# Fitting a nanobody to a bacterial aspartate transaminase

A surface that mixes helices and loops poses a double problem: a binder must cover its hydrophobic side chains while satisfying any polar groups it buries. Here the target was a bacterial aspartate transaminase, possibly a single domain of it, and the binder was a nanobody. All structures and outcomes below are model predictions, with no experiment behind them.

Target sequence: MPEGAFYVYPNIAGLLGQTSPNGKTIETDDDFVSYLLESQGVATVQGSAFGLSPHFRISYATGTDVLEDAMERITKACAALS

Starting nanobody: EVQLVESGGGLVQPGGSLRLSCAASGGDLTKYGMGWFRQAPGKEREFVAAIFKNGGMTAYADSVKGRFTISADNSKNTAYLQMNSLKPEDTAVYYCAKLSIVRHFDWGQGTLVTVSS

Computed backbone of the complex, before any changes:
């Protein structure tokens, strides 16, 4: 039985209240997941979908290179928040 | 050009603690993240922890959650990984990485952590 797929669950509590370049305030993990998809094309799963707000889930089941690419895109999205 | 220097590795008994440091020359950590990865012999490099936006967002691999804490001191351009309750399976070379806006990570040379009785 797998111990779990390869997931990371970043905690975004410290980002809540910040505003995207599109003028939207990030108030929930749903908001952040939408922002990440719109700004960087990274599809992730909001924590509300699995009962762990304010987190989101990144899958990298095929290897850490997928996670590294996602982390680069997430870095860019976070740097743009104000 | 960014250089990353890891330090703090060593030999420790199971249950012990170590604090890793990753000092970056250049860059602005308020705009970028820092991450820790590790590679055990014969295995692929795996994610350990990351910190973004001066602690606004943190992430941990399930295997270290609750035992490891990542932090950063932006005035020193340095990230830290506090490792508690160490287990033999934590034995690996630990690499820090500057998580860049441009598609690439800057990697350090690695610091060896050995957890053994």
């Amino acid at each position: 039985m797998p111990e779990g797929a390869f997931y990371v669950y970043p905690n975004i509590a410290g980002l809540l209240g910040q505003t995207s370049p599109n003028g939207k305030t990030i108030e929930t993990d749903d908001d952040f997941v939408s922002y990440l998809l719109e700004s960087q094309g990274v599809a992730t799963v909001q924590g509300s979908a699995f009962g762990l707000s304010p987190h989101f889930r990144i899958s990298y089941a095929t290897g850490t290179d997928v996670l590294e690419d996602a982390m680069e895109r997430i870095t860019k999205a976070c740097a743009a928040l104000s | 050009e960014v250089q990353l220097v890891e330090s703090g590795g060593g030999l420790v008994q199971p249950g012990g603690s170590l604090r890793l440091s990753c000092a970056a020359s250049g860059g602005d950590l308020t705009k970028y993240g820092m991450g820790w990865f590790r590679q055990a012999p014969g295995k692929e490099r795996e994610f350990v922890a990351a910190i973004f936006k001066n602690g606004g967002m943190t992430a941990y691999a399930d295997s270290v959650k609750g035992r490891f804490t990542i932090s950063a001191d932006n005035s020193k351009n340095t990230a830290y990984l506090q490792m508690n309750s160490l287990k033999p399976e934590d034995t690996a070379v630990y690499y820090c990485a500057k998580l860049s806006i441009v598609r690439h990570f800057d990697w350090g040379q690695g610091t060896l952590v050995t957890v053994s009785s």

Residues are numbered sequentially along each chain, without antibody conventions. Each trial altered the nanobody and was compared with the working design, the best so far, which only an improvement replaced.

## Trial 1: I101T

I101, in CDR3, had no assignable contacts because the starting nanobody could not be placed reliably. Once I101T was introduced, the predicted interaction strengthened greatly, and the change was kept. T101 only grazed target E72 and K76. A small polar residue may suit these charged neighbors, although such slight contact hardly explains the gain.

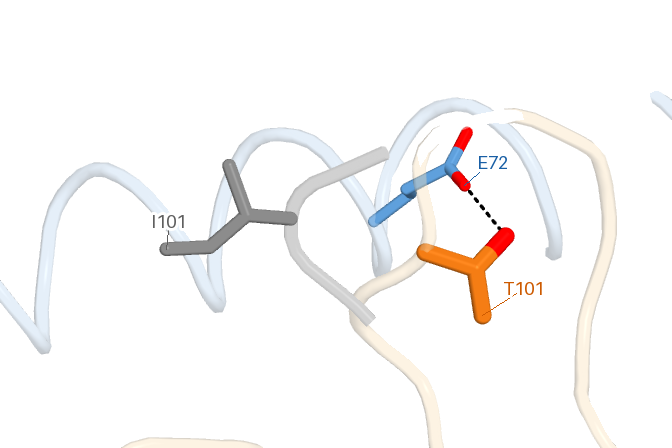
I101T near target E72, with the old binder laid onto the new pose, the old side chain gray, the new orange and the target blue. Only one of the repeated predictions is pictured each time, with dashes for its possible hydrogen bonds; a bond that most other predictions lack is treated as absent in the text.

## Trial 2: G56R/M57Q/L99Y

In CDR2, G56 formed backbone hydrogen bonds with target G14 and L15, while M57 nestled among target P10, I12, L15, F32, F56 and I74. L99, in CDR3, touched target M71. With these changes, the binder was expected to bind far less tightly, and no reliable pose remained. Polar glutamine plausibly suited the hydrophobic pocket poorly, but either bulky replacement could also have contributed.

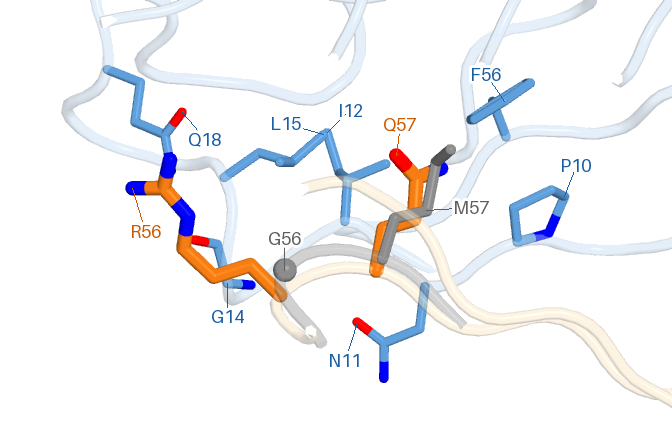
M57Q and G56R laid onto the earlier pose, near target P10, I12, G14, L15 and F56.

## Trial 3: T58P

The backbone of T58, in CDR2, hydrogen-bonded to that of target N11. T58P was a large predicted loss for binding, leaving no dependable placement. Proline lacks an amide hydrogen and restricts the backbone, so it probably disrupted this pairing.

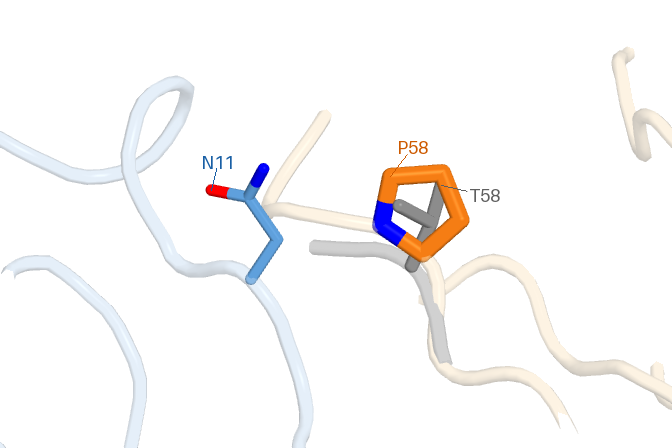
T58P laid onto the earlier pose, beside target N11.

## Trial 4: G33P/L99A

G33, in CDR1, brushed target T75, and L99 rested against target M71. Once both were replaced, the modelled interaction weakened sharply and the pose became uncertain. Proline may have distorted the loop, or alanine may have left M71 uncovered.

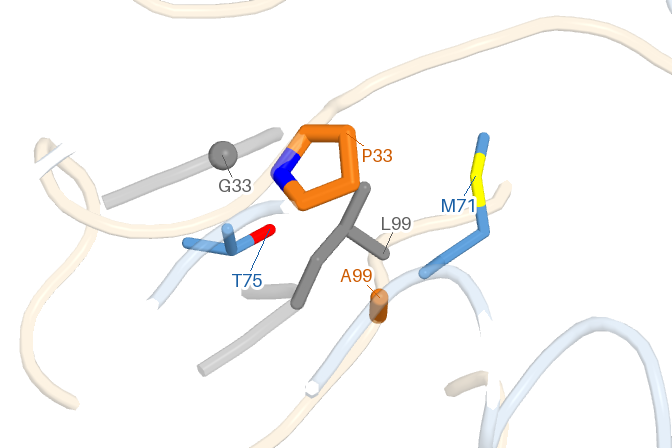
L99A and G33P with target M71 and T75.

## Trial 5: G56A/T101G/F105G

G56 bonded to the backbone of target G14 and L15, T101 grazed target E72 and K76, and F105, in CDR3, lay against target E68. With these changes, the binder was expected to bind about as tightly, so the working design stood. A56 touched both neighbors but bonded only to G14, and G105 made no steady contact. Binder K53 gained a hydrogen bond to the target's C78 backbone, perhaps offsetting the losses.

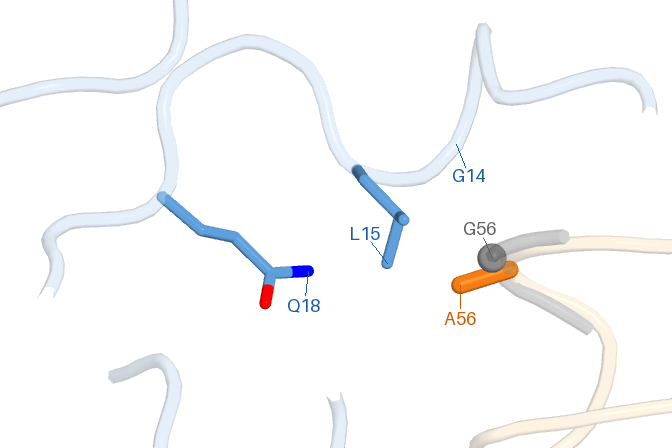
G56A beside target G14, L15 and Q18.

## Trial 6: T58Y/H104G

T58 held target N11 through its backbone alone, and H104, in CDR3, skimmed target E72. The pair was a predicted gain for binding and joined the working design. Y58 kept the backbone bond while adding another hydrogen bond and packing against N11. Binder K53 also bonded to the target's C78 backbone, and framework W107 reached target E68. Tyrosine's fuller grip is a plausible cause, though H104G may have contributed.

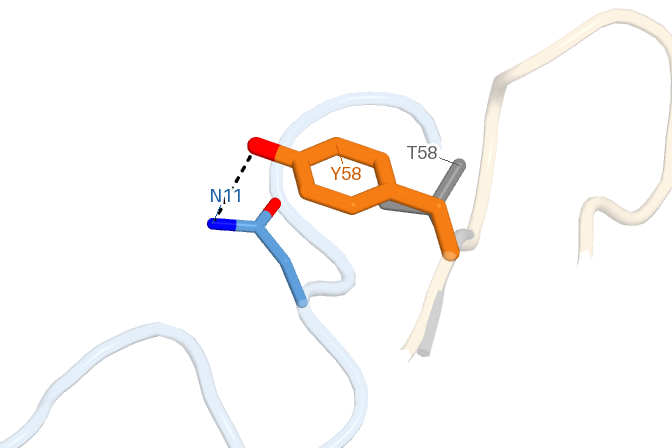
T58Y beside target N11.

## Trial 7: G56I

G56 still paired with the backbone of target G14 and L15. Once G56I was introduced, the computed interaction weakened greatly. Isoleucine touched both residues but lost both hydrogen bonds, and binder K53 lost its bond to target L81. The branched side chain probably crowded this close approach.

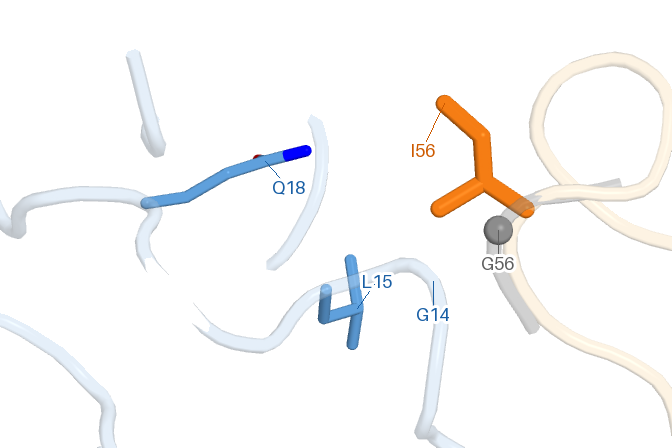
G56I beside target G14, L15 and Q18.

## Trial 8: T101D

T101 now lay against target T75 and K76. With T101D, the binder was expected to bind about as tightly, and threonine stayed. Aspartate retained only the K76 contact and formed no salt bridge, suggesting that its charge added little.

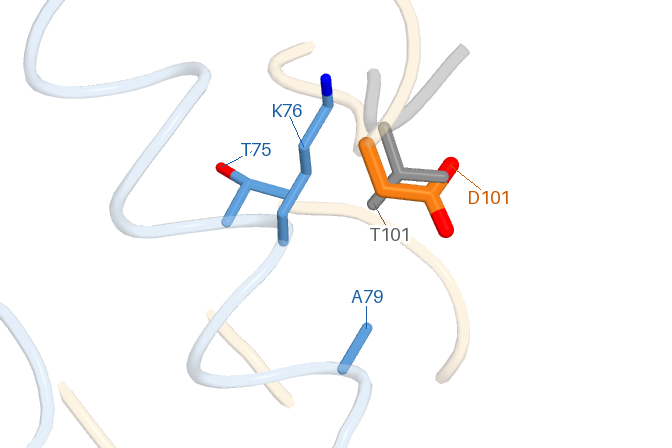
T101D near target T75, K76 and A79.

## Trial 9: A50K

A50, in CDR2, made glancing contact with target M71. A50K was a large predicted loss for binding, and the binder could no longer be placed with confidence. A long, charged side chain probably could not fit against this hydrophobic patch.

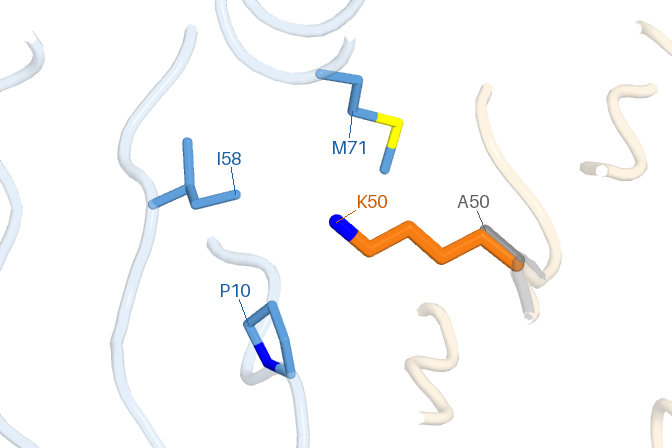
A50K laid onto the earlier pose, near target P10, I58 and M71.

## Trial 10: F52V

F52, in CDR2, leaned on target M71 and T75. Once F52V was introduced, the predicted interaction strengthened greatly, and the change was carried forward. Valine touched target T75 and C78, while binder Y32 reached target A79 and binder L99 reached T75. Although some contacts elsewhere disappeared, the smaller side chain may have let the loops settle better against the helix.

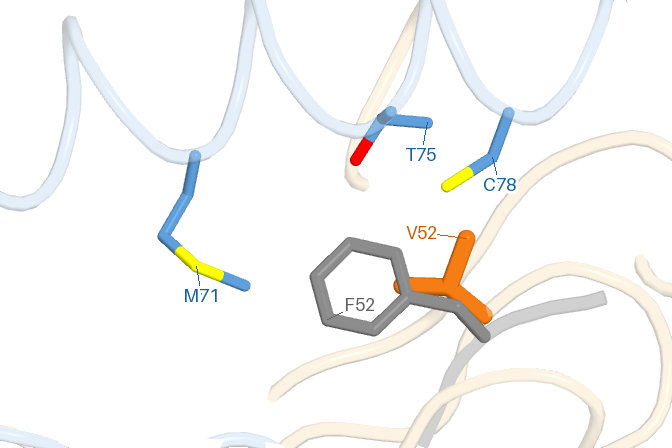
F52V with target M71, T75 and C78.

## Trial 11: Y32L/G56Y/Y58D

Y32, in CDR1, touched target A79, G56 bonded to target G14 and L15, and Y58 gripped target N11. With these changes, the binder was expected to bind less tightly. L32 shifted to target T75, Y56 lost the L15 hydrogen bond, and D58 kept only the backbone bond to N11. Any of these could have mattered.

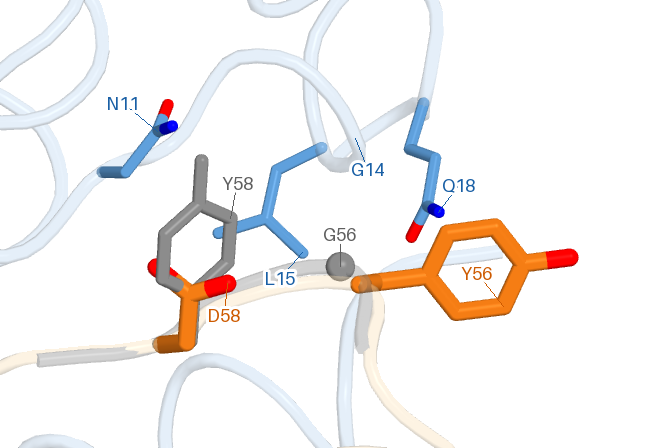
G56Y and Y58D with target N11, G14, L15 and Q18.

## Trial 12: G56A/Y58T

G56 and Y58 again held target G14, L15 and N11. Changing both was a predicted loss for binding. A56 gave up the L15 hydrogen bond, T58 retained only its backbone bond, and binder K53 and M57 lost touch with L15. Since G56A had appeared in a neutral combination, removing tyrosine was the likelier cause, though this was not isolated.

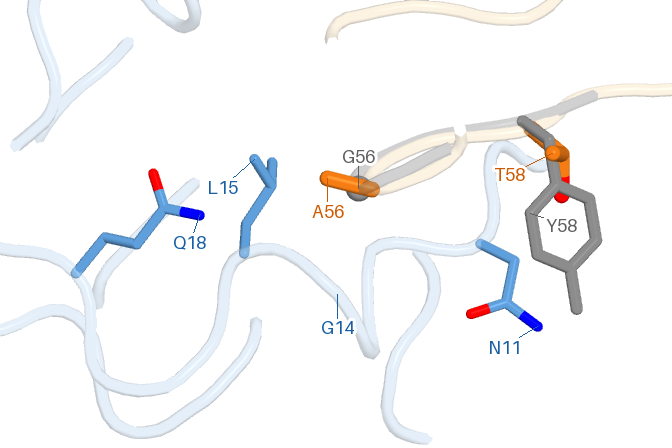
G56A and Y58T with target N11, G14, L15 and Q18.

## Trial 13: A59L

A59, in CDR2, sat against target P10. Once A59L was introduced, the modelled interaction weakened. Leucine still touched P10, and binder F47 and L99 gained contact with target M71, but Y58 kept only its backbone bond to target N11. The extra bulk may have displaced its neighbor.

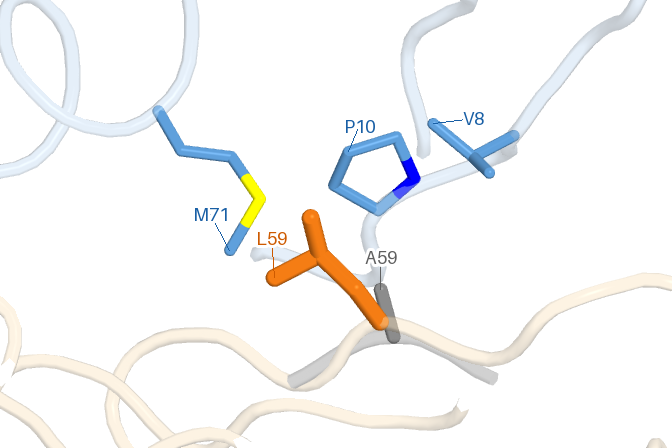
A59L near target V8, P10 and M71.

## Trial 14: V102I

V102, in CDR3, just reached target E72. With V102I, the binder was expected to bind about as tightly, so valine stayed. Isoleucine made the same faint contact, its added carbon apparently finding nothing to cover.

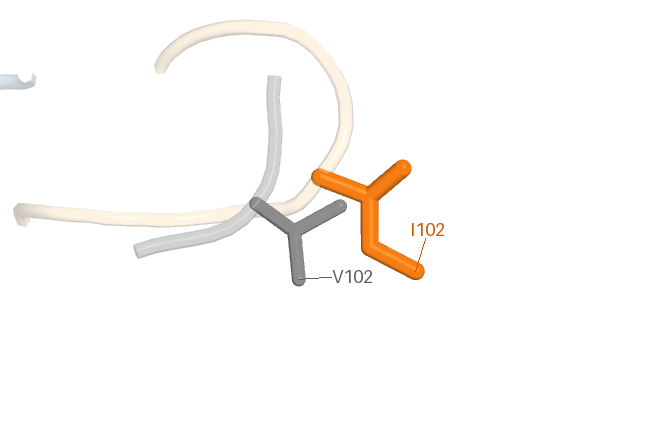
V102I, with no target residue close enough to be drawn.

## Trial 15: G56I

In the working design, now carrying V52, G56 still bonded to target G14 and L15. G56I was a large predicted loss for binding. This time the G14 hydrogen bond survived, but binder K53 and M57 lost contact with L15, again suggesting crowding.

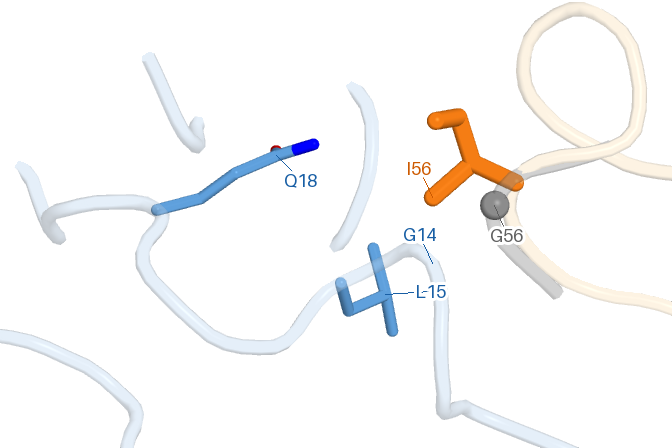
G56I with target G14, L15 and Q18.

## Trial 16: G56A/V102I/F105G

G56 paired with target G14 and L15, V102 grazed target E72, and F105 covered target E68 and E72. Once all three were replaced, the predicted interaction strengthened, and the changes were kept. A56 retained the G14 bond and touched both neighbors. G105 made no steady contact, but I102 reached E68, and binder R103 met target E68 and D69. Removing the ring may have let CDR3 rearrange, though no single change can take the credit.

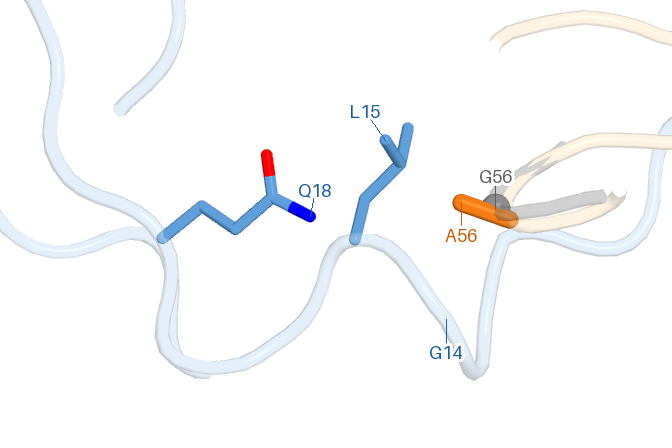
G56A with target G14, L15 and Q18.

## The resulting design

The best design carried F52V/G56A/T58Y/I101T/V102I/H104G/F105G. It had a confidently modelled interface and was predicted to bind far better than the starting nanobody.

Final nanobody: EVQLVESGGGLVQPGGSLRLSCAASGGDLTKYGMGWFRQAPGKEREFVAAIVKNGAMYAYADSVKGRFTISADNSKNTAYLQMNSLKPEDTAVYYCAKLSTIRGGDWGQGTLVTVSS

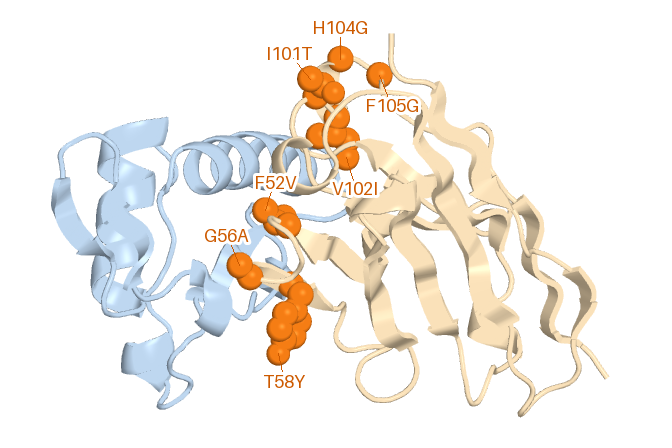
The final complex, with the target pale blue, the binder pale orange and changed side chains as orange spheres.

## What this target wants

The predictions favor an interface centered on CDR2. Binder M57 supplies a hydrophobic side chain to the pocket of target P10, I12, L15, F56 and I74. Around it, they favor glycine or alanine at binder 56, tyrosine at 58 and alanine at 59, preserving backbone bonds to target G14 and N11.

Along the target helix, they favor compact V52 against T75 and C78, and hydrophobic L99 against M71 and T75. Binder K53 hydrogen-bonds to target Q18 and the backbone of C78 and L81. Target E68 draws a salt bridge from framework R45 and contacts from binder F37, I102, R103 and W107, while binder F47 covers target V8 and L67.

At binder 101, the predictions favor a small polar residue over isoleucine. They argue against lysine at 50, phenylalanine at 52, isoleucine at 56, proline at 58 and leucine at 59, where added bulk or a restricted backbone probably spoils the fit.